Notes on a minibinder for an ASCH domain-containing protein

The target is an ASCH domain-containing protein, and the chain used here may be only one domain of it. ASCH domains are small folds often linked with RNA binding. Target sequence: MKTLKFKPYFFEPLRSRKKMSTIRKSDKGLKKGDLVECWFEGTGFCLLRVVRRVEQVKFKDLKHNHAWFEGYRHVDLLKHELKSIYPDICGDTVLFQIIFERPTLPLQPFKIK

The site on the target is a mixed surface. Greasy side chains, chiefly F11, F45, L47 and F110, form its middle. Basic residues lie around them: R15, R17, R49, R102, K111 and K113. Exposed backbone at G44, C46, L48 and K111 can pair with a binder strand.

The binder is a small protein of 79 residues. Its first helix brings F8 and F12 to the target's F45 and F110, a loop and short strand run from F23 to R31, and a second helix places F39 near the target's F11 and F45. Starting binder sequence: QITIKEAFLLMFETLNNLGLGPFEPAEYVSRDPYKGMKFLYEIALKIAAKSKDEEKKKNAIKRIKEIYKKVQELEKAEQ

The two are predicted to dock like this:
Amino acid sequence: MKTLKFKPYFFEPLRSRKKMSTIRKSDKGLKKGDLVECWFEGTGFCLLRVVRRVEQVKFKDLKHNHAWFEGYRHVDLLKHELKSIYPDICGDTVLFQIIFERPTLPLQPFKIK
Amino acid sequence: QITIKEAFLLMFETLNNLGLGPFEPAEYVSRDPYKGMKFLYEIALKIAAKSKDEEKKKNAIKRIKEIYKKVQELEKAEQ
Repeated sequence: MKTLKFKPYFFEPLRSRKKMSTIRKSDKGLKKGDLVECWFEGTGFCLLRVVRRVEQVKFKDLKHNHAWFEGYRHVDLLKHELKSIYPDICGDTVLFQIIFERPTLPLQPFKIK
Repeated sequence: QITIKEAFLLMFETLNNLGLGPFEPAEYVSRDPYKGMKFLYEIALKIAAKSKDEEKKKNAIKRIKEIYKKVQELEKAEQ
């Protein structure tokens, strides 16, 4: 099972499904159907998601639909955040949008590792 | 006496009863149960504070604090 790290302030957007993706500089070895732990950095808490698809996109080609999956009303807000996270980002920088959904696996009550 | 797993389930139940869910337990994993419970406790208080029903809000905050107090006692007992 693979892990994606998130700042703790992403808990509520991820839980509520306002945020249905993450944009990274690599595909993190993830593909459709992979089960992922979304770890809230520095906490003991993770949220489970399943990869629906991984889309490759250049920074300059980000559009409203990419921002919507990230929980932003407008692509400019997404681009501003990405520049903060990746200071060297430019228009031709290749990014990967990892789109995920809730797992449909058999219910096991809350797991403690 | 409750287990740490039972404390998590009670916390999810409390949040779901406020109608601010769903908090589906099968979607969550804890790597460090006491750190994870502290994080969930802080989030639960923030979520409960947003409830517009003052009676439900007061009852939920009381329950959230009661659950977390039991967790703190459990943590002490395990040290």

Structures and outcomes here are all computed, not measured: a model scores predicted interfaces, and nobody has shown that any of these designs binds. Every edit below is in the binder, and each round is compared with the incumbent, the best design so far.

The first round makes three edits together, F8K, F12I and L40E. F8 and F12, on helix 1, both pack against the target's F45 and F110, while L40 on helix 2 has no steady contact. Scoring of the trio against the target places it far below the running best, so the incumbent stays. The model gives no pose it trusts, so there are no new contacts to read. Putting a charged lysine among phenylalanines may be part of the trouble, but the three edits cannot be separated.

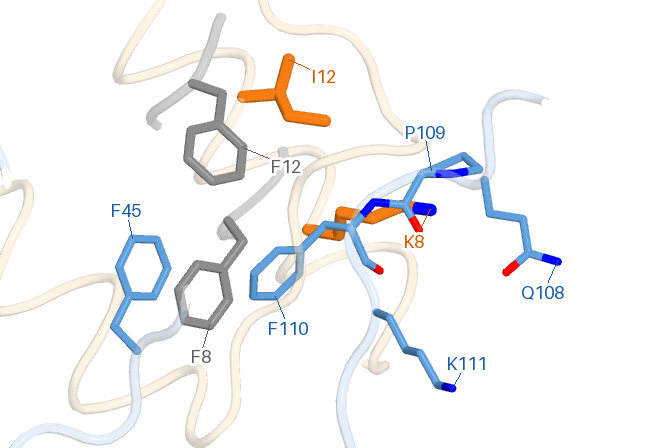
F8K and F12I laid onto the earlier design's pose, with the old side chains gray, the new ones orange, and the target's F45, Q108, P109, F110 and K111 blue. Dashes in these pictures mark polar contacts in a single prediction; the description keeps to bonds found in a majority of the models.

Next comes R31I, in the loop after the binder's strand. R31 forms a salt bridge with the target's E37, hydrogen-bonds to T3, packs on W39 and C46, and sits near the like charge of K113. R31I was evaluated for its effect on predicted binding, and the call is neutral; the incumbent is kept. I31 packs on W39, G44 and K113 and retains the backbone hydrogen bond with G44. Losing the salt bridge may be offset by losing the repulsion from K113.

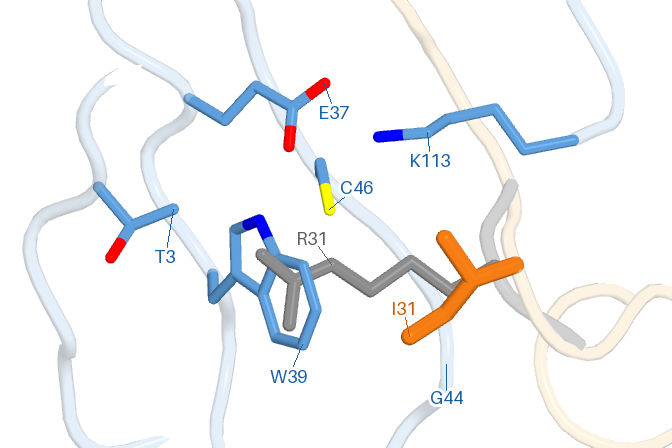
Close-up of R31I with the target's T3, E37, W39, G44, C46 and K113.

This round combines L9M, A26G and F39W. L9 only grazes the target's P109 and F110, A26 packs on L107, and F39 packs on P8, F11, F40, T43 and F45. Note: the combination is expected to weaken the complex with the target, and it is set aside. W39 keeps all the contacts of F39, whereas G26 makes only slight ones and the backbone bond between the binder's P25 and the target's F110 disappears. The smaller residue at 26 may contribute, but no single edit can be blamed.

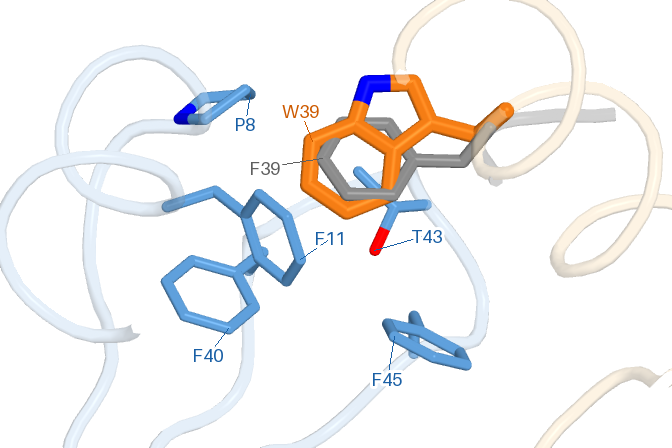
Close-up of F39W with the target's P8, F11, F40, T43 and F45.

K35Q is a single edit on helix 2, where K35 lies lightly against the target's G42 and G44. In this model, K35Q appears to leave the binder no better or worse at binding the target, and the incumbent is unchanged. The Q35 side chain hydrogen-bonds to the backbone of G42 and G44 and packs on T43. These new contacts look useful, yet they bring no predicted gain; perhaps they only replace bonds to water.

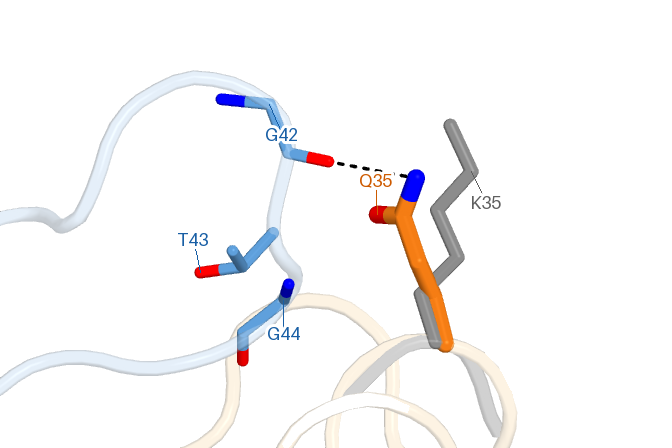
Close-up of K35Q with the target's G42, T43 and G44.

F23S follows, in the loop before the strand. F23 packs on the target's F11 and R15. If F23S were made, binding of this binder to the target would probably be badly compromised, so F23 remains. S23 has only light contact with R15 and R102, and F11 is left without its partner. Serine is probably too small and too polar to replace an aromatic ring here.

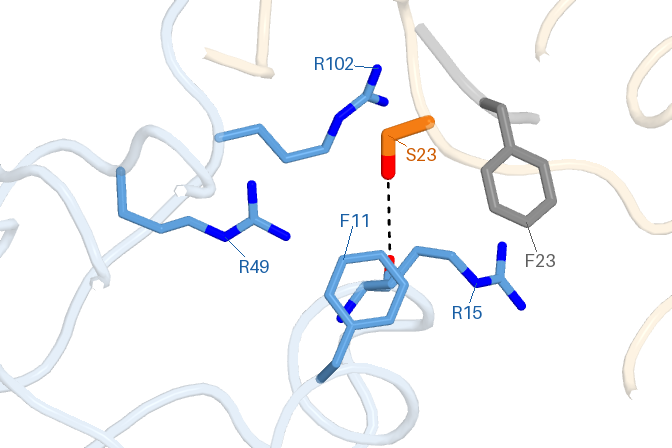
Close-up of F23S with the target's F11, R15, R49 and R102.

R31 is edited again, this time as R31F. The arginine still has its salt bridge to the target's E37 and its hydrogen bond to T3. Scoring of R31F against the target places it level with the running best, and it is not carried forward. F31 packs on E37, C46 and K113, and the backbone bond with G44 survives. As with isoleucine, packing may make up for the lost charge pair.

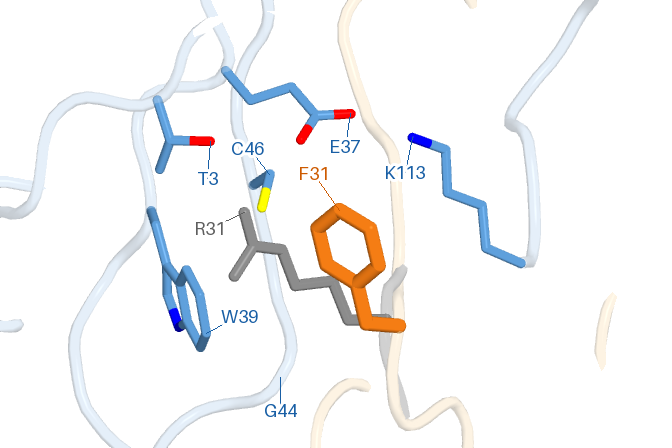
Close-up of R31F with the target's T3, E37, W39, G44, C46 and K113.

G36Q is on helix 2, where G36 lightly touches the target's G44 and F45. G36Q was evaluated for its effect on predicted binding, and the call is strongly unfavorable; G36 stays. On paper the contacts grow: Q36 packs on G44, F45 and F110 and gains a backbone bond with T43. Meanwhile the side chain of the binder's S30 loses its hydrogen bond to the backbone of G44. The contacts do not account for so large a drop, though a long side chain may be too bulky here.

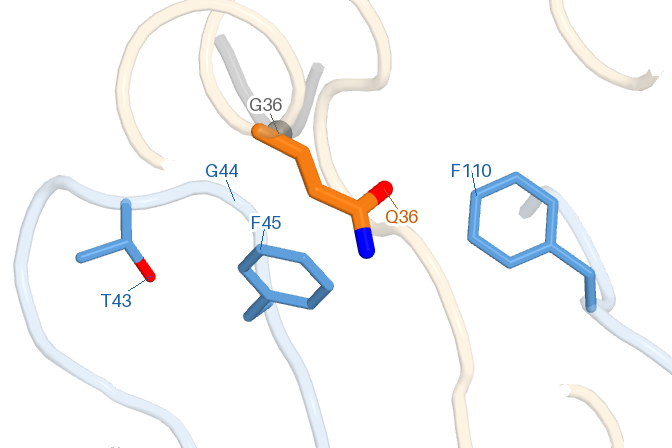
Close-up of G36Q with the target's T43, G44, F45 and F110.

The next edit is E24L, in the loop, where E24 only brushes the target's R102 and L107. Note: E24L is expected to leave the complex with the target unchanged, and the incumbent holds. L24 packs on R102. That extra contact may balance the loss of an acid beside an arginine.

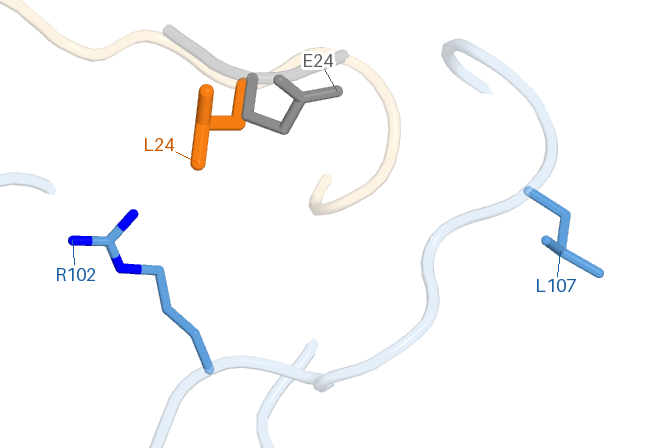
Close-up of E24L with the target's R102 and L107.

E27R and Y28P are tried together. E27 forms salt bridges with the target's R49 and R102 and a backbone bond with L48, while Y28 packs on F11, F45, L47 and F110 and pairs through its backbone with K111. In this model, the pair appears to leave the binder much worse at binding the target, and neither edit is kept. No trustworthy pose comes back. R27 would put positive charge where the target is already positive, a likely cost, though Y28P may be just as much to blame.

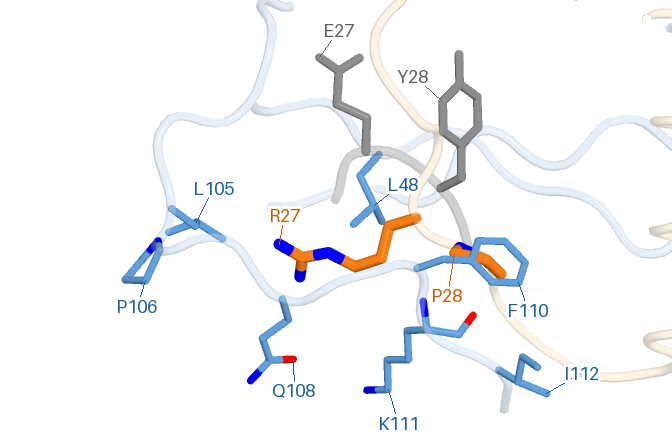
E27R and Y28P laid onto the earlier design's pose, with the target's L48, L105, P106, Q108, F110, K111 and I112.

Another triple edit, F12Y, Y28L and K35E, touches both helices and the strand. F12 packs on the target's F45 and F110, Y28 sits among F11, F45, L47 and F110, and K35 is only lightly placed by G42 and G44. If all three were made, binding of this binder to the target would probably be badly compromised, and the incumbent stands. Again there is no reliable pose. Y28L removes an aromatic ring from a phenylalanine-rich pocket, which may hurt, but its share is unknown.

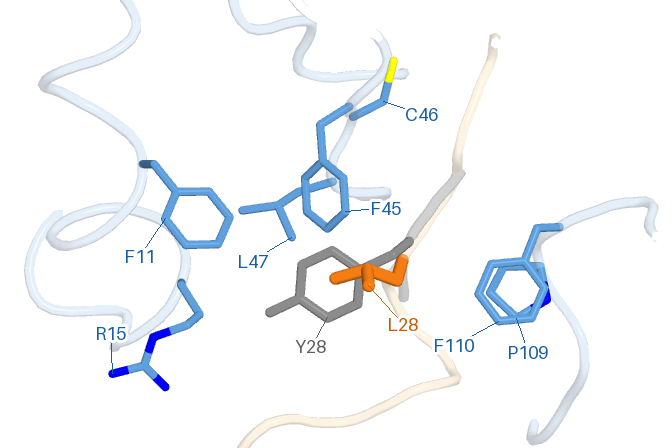
Close-up of Y28L with the target's F11, R15, F45, C46, L47, P109 and F110.

Y28F changes the same strand position alone, removing only the hydroxyl from a tyrosine that packs on the target's F11, F45, L47 and F110. Scoring of Y28F against the target places it above the running best, so it becomes the new incumbent. F28 keeps those contacts and the backbone bond with K111, and adds packing on R15. A likely reason is that the ring stays while a polar group leaves greasy surroundings.

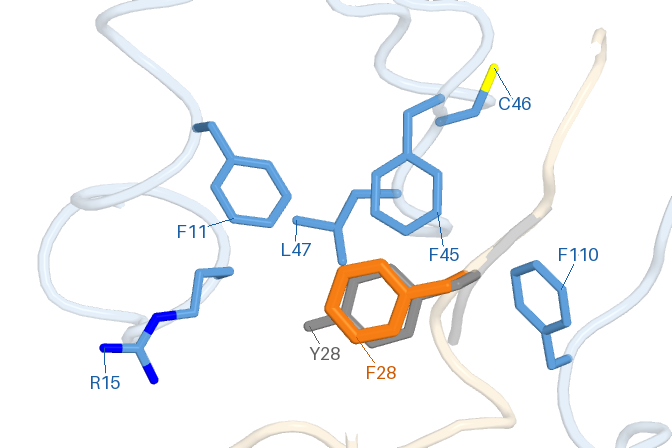
Close-up of Y28F with the target's F11, R15, F45, C46, L47 and F110.

F28M now tests a flexible chain in place of that ring, which packs on the target's F11, R15, F45, L47 and F110. F28M was evaluated for its effect on predicted binding, and the call is unfavorable; F28 is retained. M28 still packs on R15, F45, L47 and F110 but loses F11 and the backbone bond with K111. A new salt bridge from the binder's E24 to R102 does not make up the difference. Methionine is greasy but not aromatic, which may be what is missed.

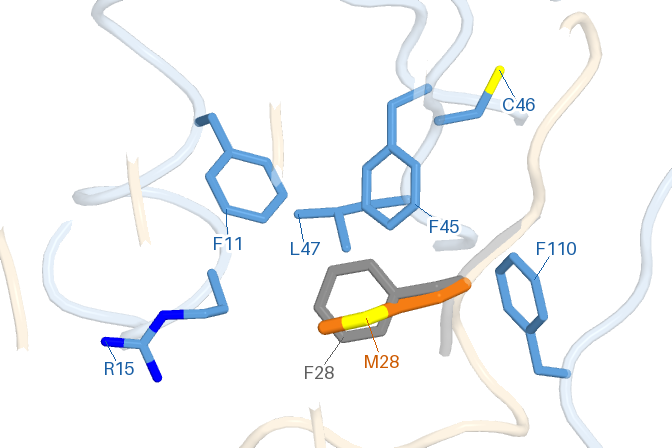
Close-up of F28M with the target's F11, R15, F45, C46, L47 and F110.

G21Q is in the loop, where the backbone of G21 hydrogen-bonds to the target's R15. Note: G21Q is expected to leave the complex with the target unchanged, and it is not adopted. Q21 keeps that bond, and its side chain adds one to the backbone of S16. Elsewhere the binder's L20 loses its backbone bond to R15, and E27 loses its salt bridge with R17. Gains and losses plausibly cancel.

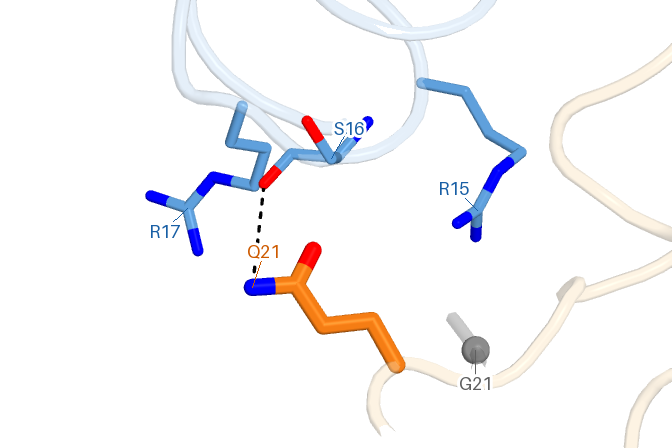
Close-up of G21Q with the target's R15, S16 and R17.

F8V and F39Q come as a pair, one on each helix. F8 packs on the target's F45 and F110; F39 packs on P8, F11, T43 and F45. In this model, the pair appears to leave the binder much worse at binding the target, so both phenylalanines stay. No pose is reliable enough to read. Both edits give up an aromatic ring facing greasy target residues, a probable cost that cannot be divided between them.

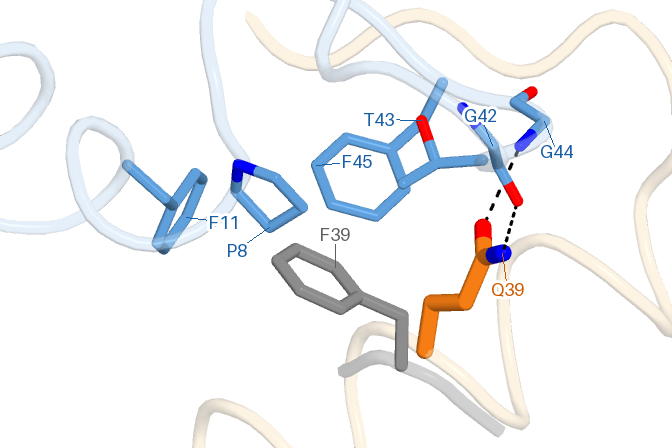
Close-up of F39Q with the target's P8, F11, G42, T43, G44 and F45.

S30A and G36S are made together. The S30 side chain hydrogen-bonds to the backbone of the target's G44, and its backbone pairs with K111 and K113; G36 lightly touches G44 and F45. If both were made, binding of this binder to the target would probably be improved, and both are carried forward. A30 keeps the strand pairing and packs on F45 and F110. The S36 side chain hydrogen-bonds to the backbone of T43, G44 and F45. A small polar group at 36 may suit that exposed backbone, although the pair cannot be split.

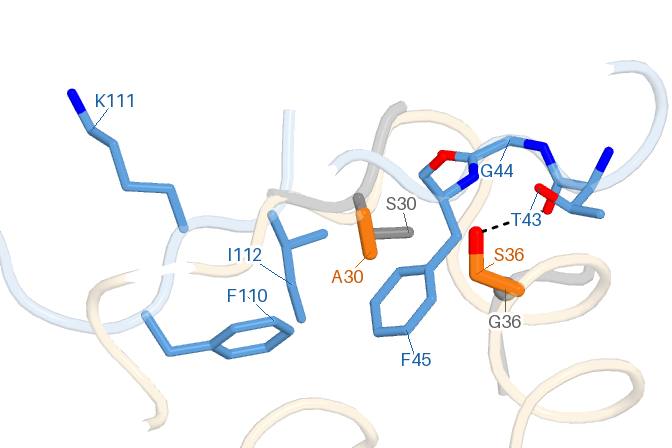
Close-up of S30A and G36S with the target's T43, G44, F45, F110, K111 and I112.

D32E, I43E and I47A go in as a set. D32 lies lightly by the target's T43 and G44, I43 packs on F11, and I47 packs on E12. Scoring of the set against the target places it above the running best, and all three join the incumbent. E32 packs on G44, E43 still packs on F11, and A47 has no steady contact. These contacts explain little of the gain, and no edit can claim it alone.

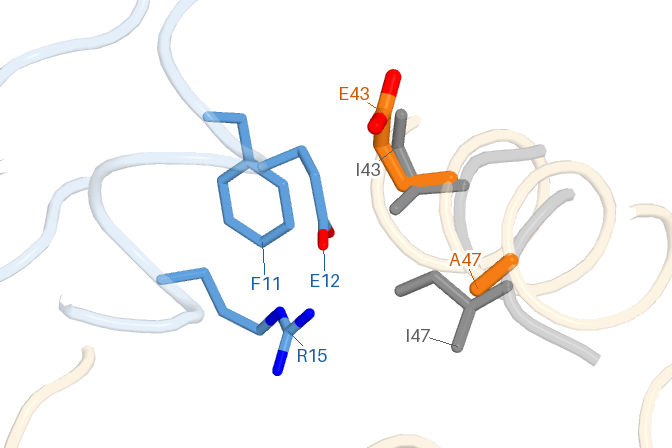
Close-up of I43E and I47A with the target's F11, E12 and R15.

E24K, K35L and F39Y are combined next. E24 sits loosely near the target's R17 and R102, K35 packs on T43, and F39 packs on P8, F11, T43 and F45. The trio was evaluated for its effect on predicted binding, and the call is unfavorable; the incumbent is unchanged. Y39 keeps its packing and its side chain bonds to the backbone of P8, and L35 still packs on T43. K24, however, lies close to the like charge of R102, and the salt bridge from the binder's E27 to R17 is lost. Added positive charge may be the problem, but the edits were not tested apart.

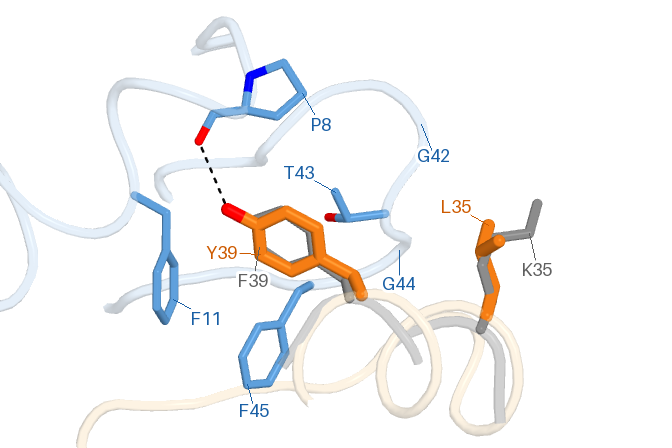
Close-up of F39Y and K35L with the target's P8, F11, G42, T43, G44 and F45.

I4A, E27K and K35R form another trio. I4 barely reaches the target's I112, K35 packs on T43, and E27 holds salt bridges with R17, R49 and R102. Note: the trio is expected to weaken the complex with the target severely, and it is dropped. No dependable pose results. E27K turns an attraction to three arginines into a repulsion, a plausible main cost, though not an isolated one.

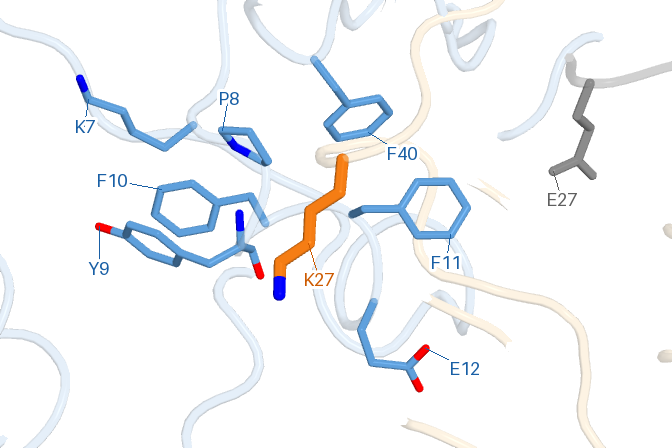
E27K laid onto the earlier design's pose, with the target's K7, P8, Y9, F10, F11, E12 and F40.

V29D is a single edit in the strand. V29 packs on the target's L48 and K111 and pairs through its backbone with C46. In this model, V29D appears to leave the binder much worse at binding the target, and V29 stays. The pose shifts, D29 has no steady contact, and the binder's F12 no longer packs on F45. A charged acid probably sits badly where valine met leucine.

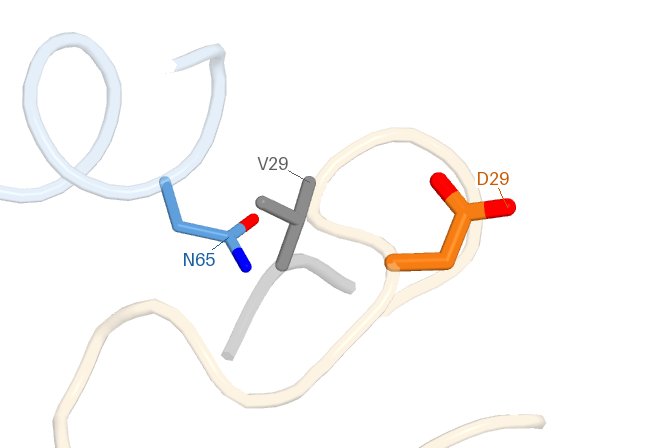
V29D with the old binder laid onto the new pose, and the target's N65 drawn.

The overall best is therefore the starting binder with Y28F, S30A, G36S, D32E, I43E and I47A, and it is predicted to bind far better than the start. Final binder sequence: QITIKEAFLLMFETLNNLGLGPFEPAEFVAREPYKSMKFLYEEALKAAAKSKDEEKKKNAIKRIKEIYKKVQELEKAEQ

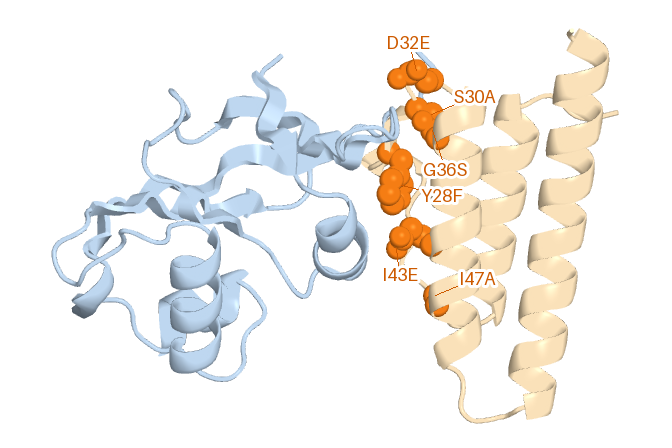
The whole final complex, target pale blue and binder pale orange, with the side chains that differ from the start as orange spheres.

For this target, the predictions favor an aromatic, greasy core. Position 28 is the clearest case: phenylalanine is preferred over tyrosine and over methionine. F23 also looks important, since serine alone costs a great deal. F8, F12 and F39 fill the same greasy surface, and every round that replaced one of them fared worse, though always alongside other edits.

Beside that core, the predictions favor a greasy residue at 29 and advise against an acid there. An acid at 27 suits the target's R17, R49 and R102, and both rounds that put a basic residue there collapsed, again in company. Position 36 seems to want something small: glutamine does badly, while serine does well when paired with S30A. Positions 21 and 31 tolerate the changes tried, as does 24 with leucine and 35 with glutamine, so they look like poor places to seek large gains. What to avoid, on these predictions, is positive charge facing the target's arginines, polar or charged groups in the greasy middle, and bulk at 36.